User: The target is a bacterial DUF488 family protein: MANIIYKRVYDLDESDRQRVLVDRLWPRGKSKEELNIIEWAKDITPSTELRQNYHKGKLVYLDFAAAYQRELENNDEAAAFIAKLNELLNNGDVTLTYTSKDVEHSHMPTLRNFIAKKIPR

The starting nanobody, numbered sequentially rather than by an antibody scheme: QVQLQESGGGLVQPGGSLRLSCAASGTDFGLFDYGWYRQAPGKERELVASIDSEGDTDYAESVEGRFTISRDNVKNTLYLQMNSLKPEDTAMYYCRDDYTRSWGQGTQVTVSS

Predicted starting complex, target first:
């Protein structure tokens, strides 16, 4: 059974063959060739407004996470992303890669939970 | 493909100022990091200043306090304001897109008395 792997862009190695970037902005210090992603899923990340409000300290984490959950639930691109992820899993493991150091206070816990509900393992 | 076009170079006296521009096309400029590099004859190309997609900047020690990098994500243009120019700033100046590692053609800056 193929696995969904979650790694920071800076921890990727050669075993990460199917790489999907799940950030809206391109990672600092990485070229296109170095990161070698097969999909840039920026449209299922927090909206620009939501990300900026959280970055600027206008939202506490729990409100950010709840708002992002609502965005995912109402976003047609999220359904398309789930379908694409299922297709990729037919070809082997998929690495969802991100930049945040503090993963517990990023969009990643919400996204991971959303994926777990849509792709039960 | 990314296309980068530098302009604004020229001949200037020591202590003078120049503003370089780099027009970017074929890219979603606001999503990526950019930098200004320079190369004097017979030397390696060196980083002068960088700016990330969120506007955070970094500078070579030799230019800090004299040069200011900025970006305009509406006009898809990268800038380098160069103040208090010195003869050692004489070089060909290039902008670079960090995503593709693409370079512009360069613009010459010459500082001479």
């Amino acid at each position: 059974m193929a696995n969904i792997i979650y790694k920071r862009v800076y921890d990727l190695d050669e075993s990460d063959r199917q790489r999907v970037l799940v950030d809206r902005l391109w990672p600092r210090g990485k070229s296109k060739e170095e990161l070698n992603i097969i999909e840039w899923a920026k449209d299922i990340t927090p909206s620009t407004e939501l990300r900026q409000n959280y970055h600027k300290g206008k939202l506490v984490y729990l409100d950010f996470a709840a708002a992002y959950q609502r965005e995912l639930e109402n976003n047609d691109e999220a359904a398309a992303f789930i379908a694409k992820l299922n297709e990729l899993l037919n070809n082997g493991d998929v690495t969802l890669t991100y930049t945040s150091k503090d993963v517990e206070h990023s969009h990643m816990p919400t996204l991971r939970n959303f994926i777990a509900k849509k792709i039960p393992r | 493909q990314v296309q980068l076009q530098e302009s604004g170079g020229g001949l200037v006296q020591p202590g003078g100022s120049l503003r370089l521009s780099c027009a970017a096309s074929g890219t979603d400029f606001g999503l990526f990091d950019y930098g200004w590099y320079r190369q004097a004859p017979g030397k390696e190309r060196e980083l002068v200043a960088s700016i990330d997609s969120e506007g955070d900047t970094d500078y070579a020690e030799s230019v800090e306090g004299r040069f200011t990098i900025s970006r305009d994500n509406v006009k898809n243009t990268l800038y380098l304001q160069m103040n208090s120019l010195k003869p050692e700033d004489t070089a060909m100046y290039y902008c670079r897109d960090d995503y593709t590692r693409s370079w512009g053609q360069g613009t010459q800056v010459t500082v001479s008395s």

Advisor: All structures and outcomes here are computed, and none reflects a measured affinity.

User: Claim: the candidate with Asp52→Glu and Tyr99→Glu binds better than the starting design. Agree or disagree?

Advisor: Disagree; predicted binding is far worse, with no reliable pose. Originally, binder Asp52 forms a salt bridge with target Arg28, while Tyr99 lies against target Trp26 and Lys32. Lengthening the acid or losing the ring could each be responsible.

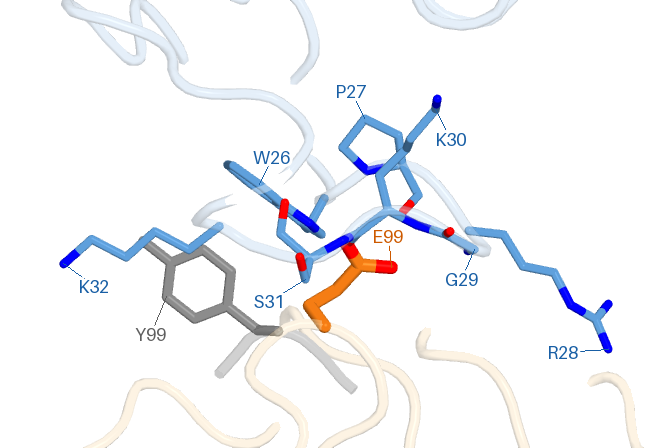
Tyr99→Glu overlaid on the earlier pose near target Trp26 and Lys32, with the old side chain gray, the new orange and the target blue. Here and below, any dashes link polar atoms that lie close in one sampled model; only those that persist from model to model count as bonds in the text.

User: Up, down or flat after Leu31→Arg?

Advisor: Sharply down, with no dependable pose predicted. This CDR1 leucine rests on target Trp40 and Lys42, and its backbone hydrogen-bonds to Trp26. Arginine probably fits poorly because it brings positive charge beside a lysine.

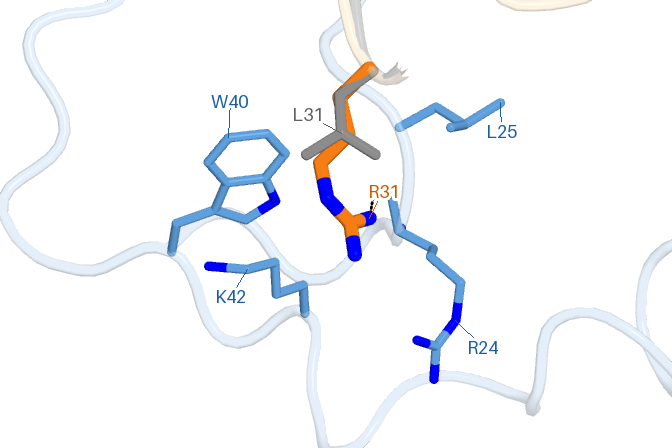
Leu31→Arg near target Trp40 and Lys42.

User: Do Asp52→Asn and Arg101→Tyr leave affinity intact?

Advisor: No, predicted affinity plummets and the pose becomes uncertain. The pair removes the charges behind two salt bridges, binder Asp52 to target Arg28 and binder Arg101 to target Glu34, so neither can be singled out.

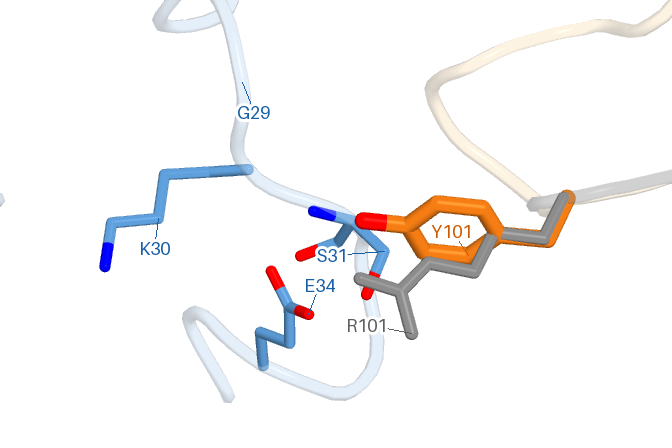
Arg101→Tyr overlaid on the earlier pose near target Ser31 and Glu34.

User: What does Thr57→Pro do to affinity?

Advisor: It raises predicted affinity, making this the current lead. The CDR2 threonine has no lasting target contact, and proline only grazes target Arg28. However, binder Ser50 and the Asp56 backbone gain hydrogen bonds to that arginine, so any benefit seems indirect.

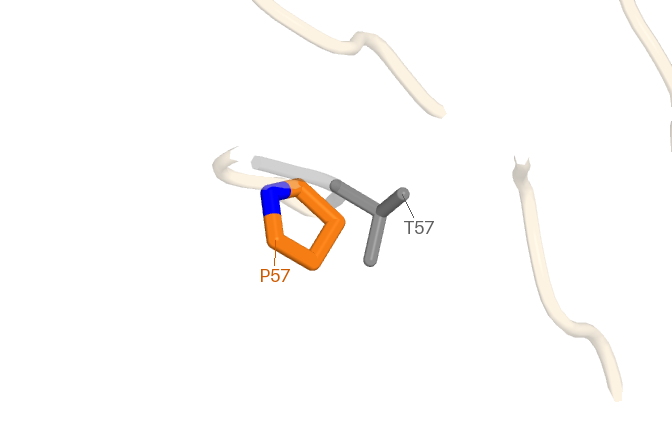
Thr57→Pro, with no target residue close enough to draw.

User: How does Arg101→Lys look?

Advisor: Unremarkable: predicted binding is about unchanged, and arginine stays. Both side chains lie against target Ser31 from CDR3, while the salt bridge moves from target Glu34 to Glu33. Either positive residue appears to suit this acidic patch.

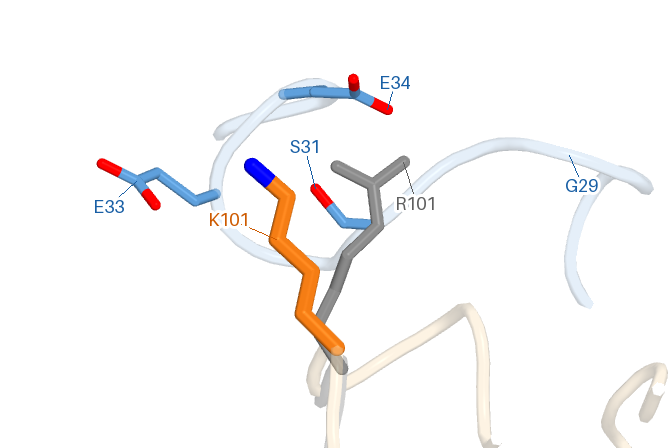
Arg101→Lys near target Ser31, Glu33 and Glu34.

User: Claim: Ser50→Gln improves on the current lead. Agree?

Advisor: Disagree; it is predicted to bind worse. Serine hydrogen-bonds to target Arg28, which glutamine merely brushes. Hydrogen bonds from binder Asp56 to Arg28 and binder Asp33 to target Gly29 also vanish, suggesting that the longer side chain disturbs its surroundings.

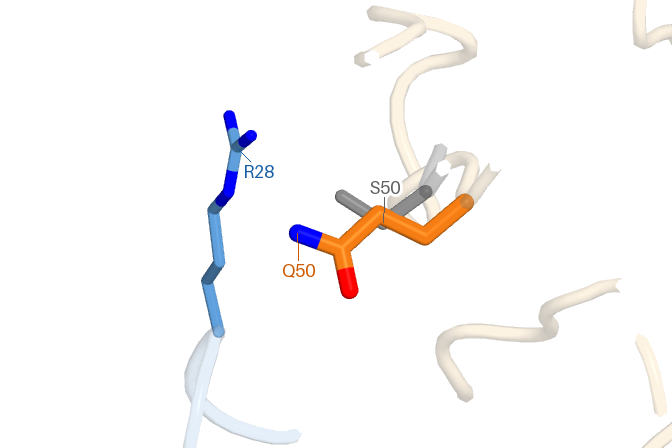
Ser50→Gln near target Arg28.

User: Up, down or flat with Glu54→Ala?

Advisor: Down, by prediction. This CDR2 glutamate lies against target Leu25 and forms a salt bridge with Arg51. Alanine keeps neither contact, presumably lacking both the reach and the charge.

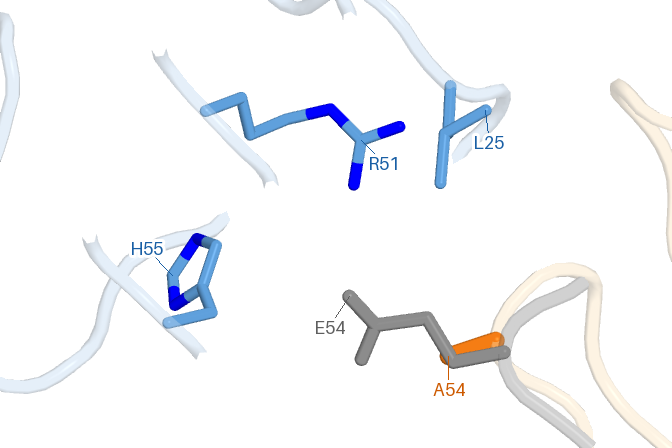
Glu54→Ala near target Leu25, Arg51 and His55.

User: Does affinity survive Phe32→Leu intact?

Advisor: No, computed affinity drops. Leucine still meets target Trp26 and Trp40, but binder Asp33 and Ser50 lose their holds on target Arg28 and Gly29, despite a new salt bridge from binder Asp28 to target Lys42. The aromatic ring may seat CDR1 better against the tryptophans.

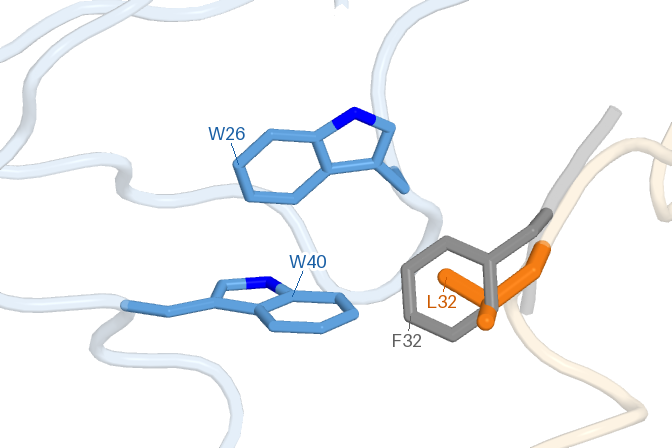
Phe32→Leu near target Trp26 and Trp40.

User: What do Asp33→Asn and Asp58→Glu do together?

Advisor: They raise predicted affinity, and both enter the current lead. Binder Asp33 touches target Arg28 and hydrogen-bonds to the Gly29 backbone; asparagine, which can donate hydrogen bonds, engages the backbone of Trp26 and Pro27 instead. At binder position 58, aspartate scarcely reaches Arg28, whereas the longer glutamate lies against it and forms a salt bridge. Either mutation, or both, could explain the gain.

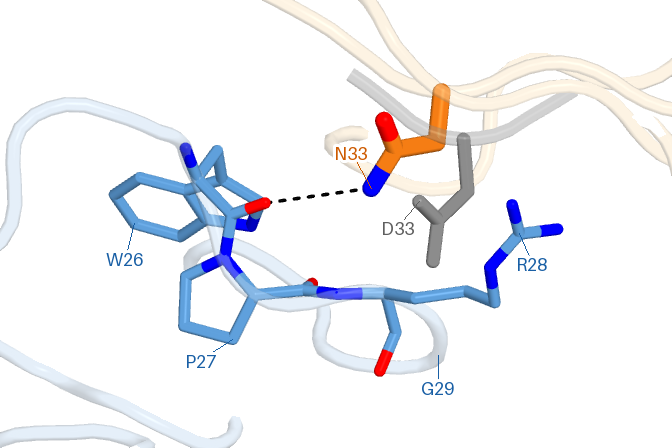
Asp33→Asn near target Trp26, Pro27, Arg28 and Gly29.

User: How do Ser53→Ala and Asp98→Ile look?

Advisor: Much like the current lead in predicted binding, so neither is kept. Binder residue 53 only skims target Leu25 either way. Ile98 rests on target Gly29, which aspartate hardly touches, but binder Ser50 loses its hydrogen bond to Arg28. These changes may offset each other.

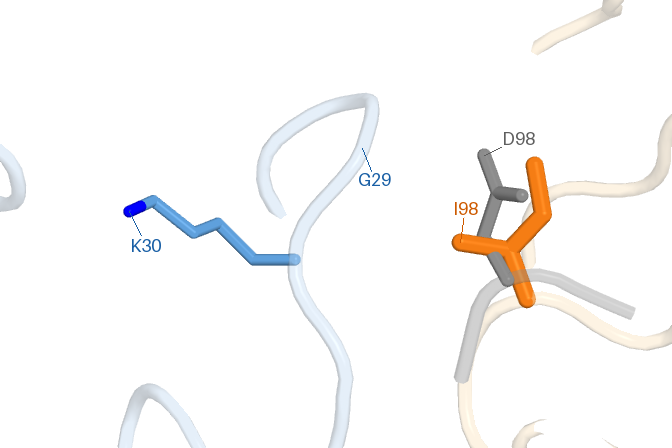
Asp98→Ile near target Gly29 and Lys30.

User: Claim: Asn33→Trp makes a better binder. Agree?

Advisor: Disagree; the prediction is worse. Tryptophan keeps the hydrogen bond to the backbone of target Pro27 and leans on Arg28 and Gly29, but loses the bond to Trp26. Added bulk apparently cannot replace it.

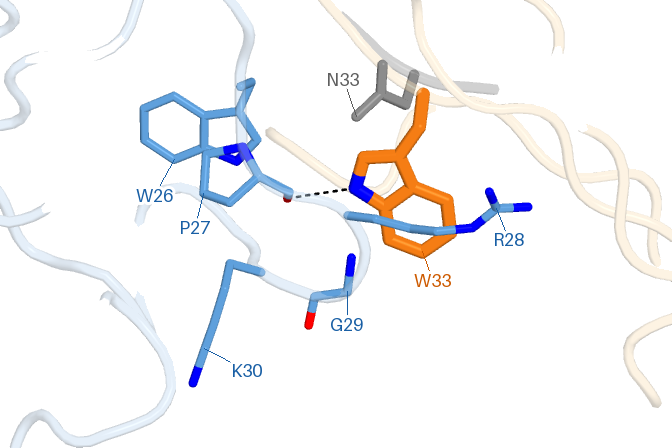
Asn33→Trp near target Trp26 through Lys30.

User: Up, down or flat for Glu54→Asp with Tyr99→Asn?

Advisor: Far down, and no trustworthy pose is predicted. The shorter acid may struggle to reach target Arg51, and asparagine lacks the ring that covers target Trp26 and Lys32. Their separate effects are unknown.

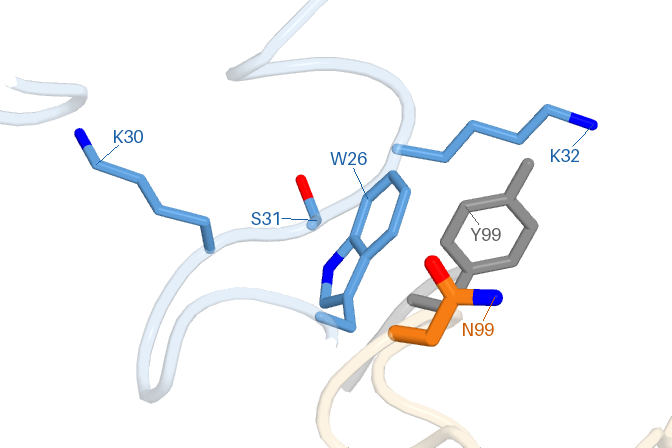
Tyr99→Asn near target Trp26 and Lys32.

User: Does Asn33→Leu preserve affinity?

Advisor: No, predicted affinity falls steeply. Leucine touches target Arg28, but its side chain cannot hydrogen-bond to the backbone of Trp26 or Pro27. Binder Asp52 and Asp56 also lose contacts with Arg28. As leucine is near asparagine in size, polarity seems important here.

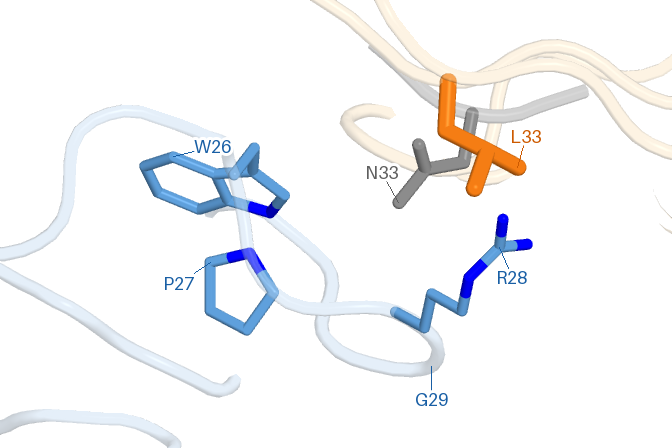
Asn33→Leu near target Trp26, Pro27 and Arg28.

User: What does Arg101→Gly do to affinity?

Advisor: It reduces predicted affinity. In the current lead, arginine hydrogen-bonds to target Ser31 and pairs with both Glu33 and Glu34; glycine retains only a faint touch on Ser31. Since lysine is tolerated, a long, positive side chain is probably what counts.

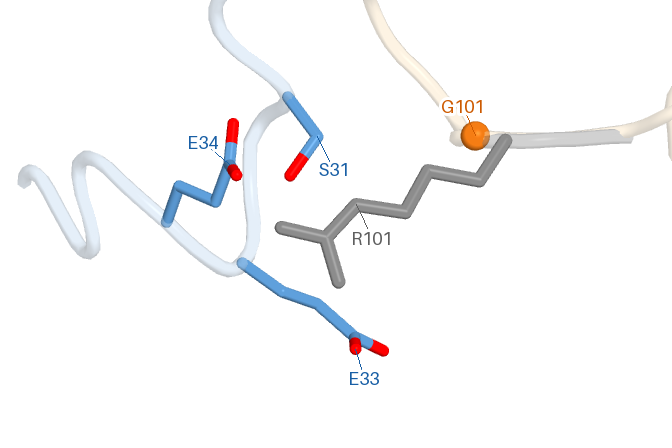
Arg101→Gly near target Ser31, Glu33 and Glu34.

User: How does Ser53→Gly look?

Advisor: Promising: predicted binding improves, and this becomes the current lead. Residue 53 still only grazes target Leu25, but binder Glu54 now meets target His55, Asn33 rests against Arg28, and Ser50 gains a backbone hydrogen bond to that arginine. Glycine's flexibility may let CDR2 settle more closely.

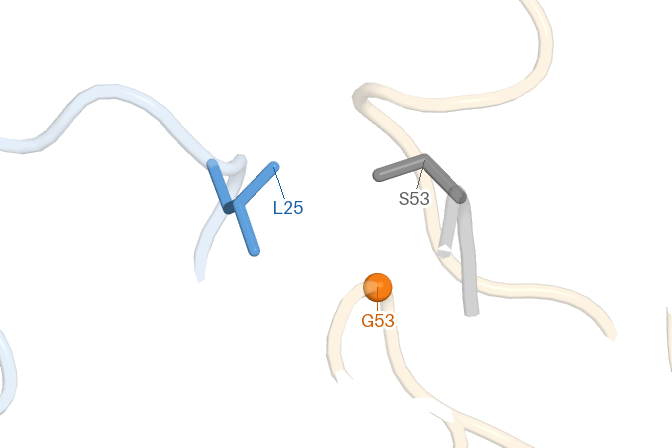
Ser53→Gly near target Leu25.

User: Claim: Gly30→Ala beats the current lead. Agree?

Advisor: Disagree; they are predicted to be about equal, so glycine stays. Both residues make only glancing contact with target Leu25 from CDR1, leaving an added methyl little to do.

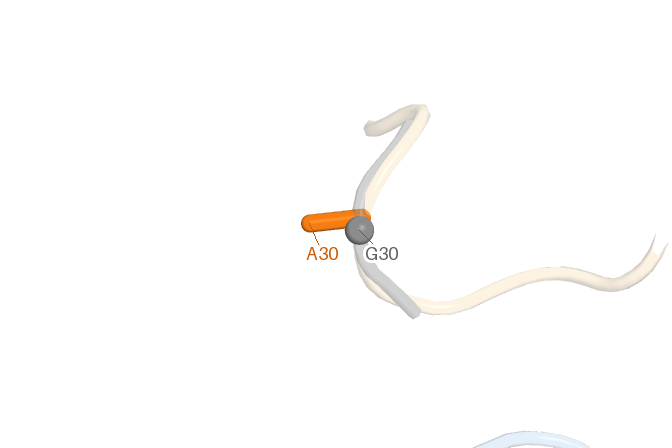
Gly30→Ala, with no target residue close enough to draw.

User: Up, down or flat after Leu31→Ile and Asn33→Tyr?

Advisor: Far down in the prediction. Isoleucine keeps the contacts with target Trp26 and Trp40 but trades Lys42 for Leu25. Tyrosine lies on target Arg28 and Gly29 without asparagine's hydrogen bonds. Binder Ser50 also loses its backbone bond to Arg28, and Arg101 its salt bridge to Glu34. Earlier results at position 33 cast suspicion on tyrosine, but isoleucine may contribute.

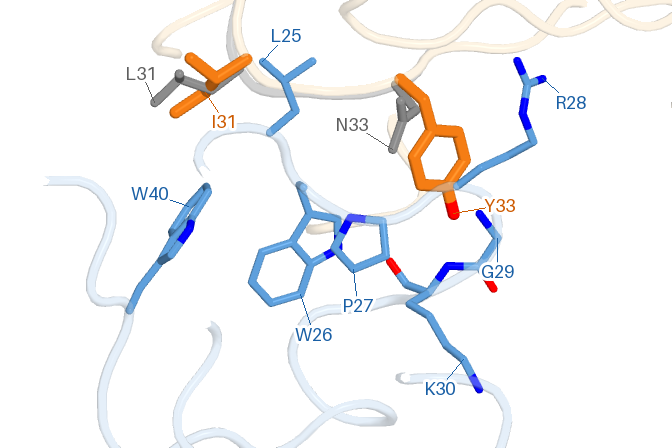
Leu31→Ile and Asn33→Tyr near target Leu25 through Lys30 and Trp40.

User: Does Gly30→Ile leave affinity intact?

Advisor: Yes, predicted affinity holds about steady, and the current lead stands. Even this larger side chain only brushes target Leu25, as glycine does, suggesting a position at the interface's edge.

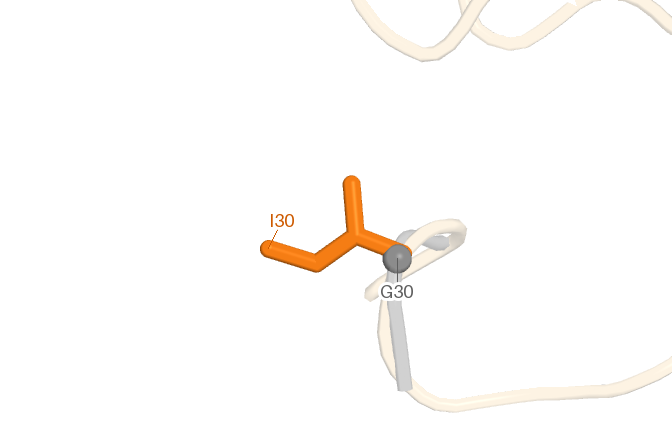
Gly30→Ile, with no target residue close enough to draw.

User: What do Gly30→Ala and Pro57→Thr do to affinity?

Advisor: They leave predicted affinity about the same, and neither is adopted. Binder residue 30 still skims target Leu25, and residue 57 target Arg28. Since alanine alone is neutral, proline appears dispensable by now, despite its earlier benefit; the contacts do not explain why.

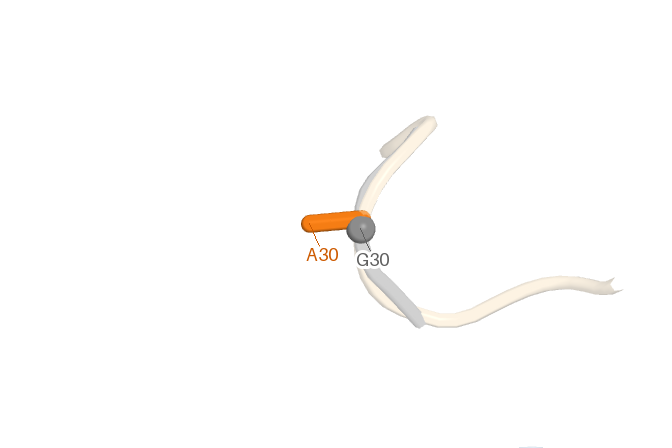
Gly30→Ala, with no target residue close enough to draw.

User: Which design is best overall?

Advisor: The one carrying Asp33→Asn, Ser53→Gly, Thr57→Pro and Asp58→Glu. It is predicted to bind far better than the start, with a confidently modelled interface.

Its sequence is: QVQLQESGGGLVQPGGSLRLSCAASGTDFGLFNYGWYRQAPGKERELVASIDGEGDPEYAESVEGRFTISRDNVKNTLYLQMNSLKPEDTAMYYCRDDYTRSWGQGTQVTVSS

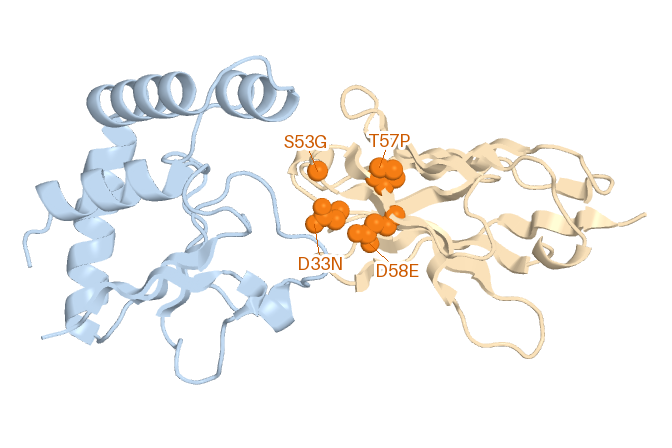
The final complex, with the target pale blue, the binder pale orange and the changed side chains as orange spheres.

User: What does this target want from a binder?

Advisor: The predictions favor a close fit around the target's loop from Leu25 to Ser31, especially Arg28. The binder surrounds that arginine with the acids Asp52 and Glu58, plus hydrogen bonds from small Ser50 and the Asp56 backbone. Small, polar Asn33 bonds to the loop's backbone, and Gly53 seems to help its neighbors settle.

The favored nonpolar contacts are binder Leu31 against target Trp40, aromatic Phe32 against Trp26 and Trp40, and Tyr99 against Trp26 and Lys32, though Tyr99, like Asp52, is only ever changed in pairs. Complementary charges complete the interface: binder Glu54 for target Arg51, and arginine or lysine at 101 for target Glu33 and Glu34.

Binder position 30 is tolerant. The predictions argue against arginine at 31, leucine at 32, bulky or hydrophobic residues at 33, glutamine at 50, and stripping the charged side chains from 54 or 101.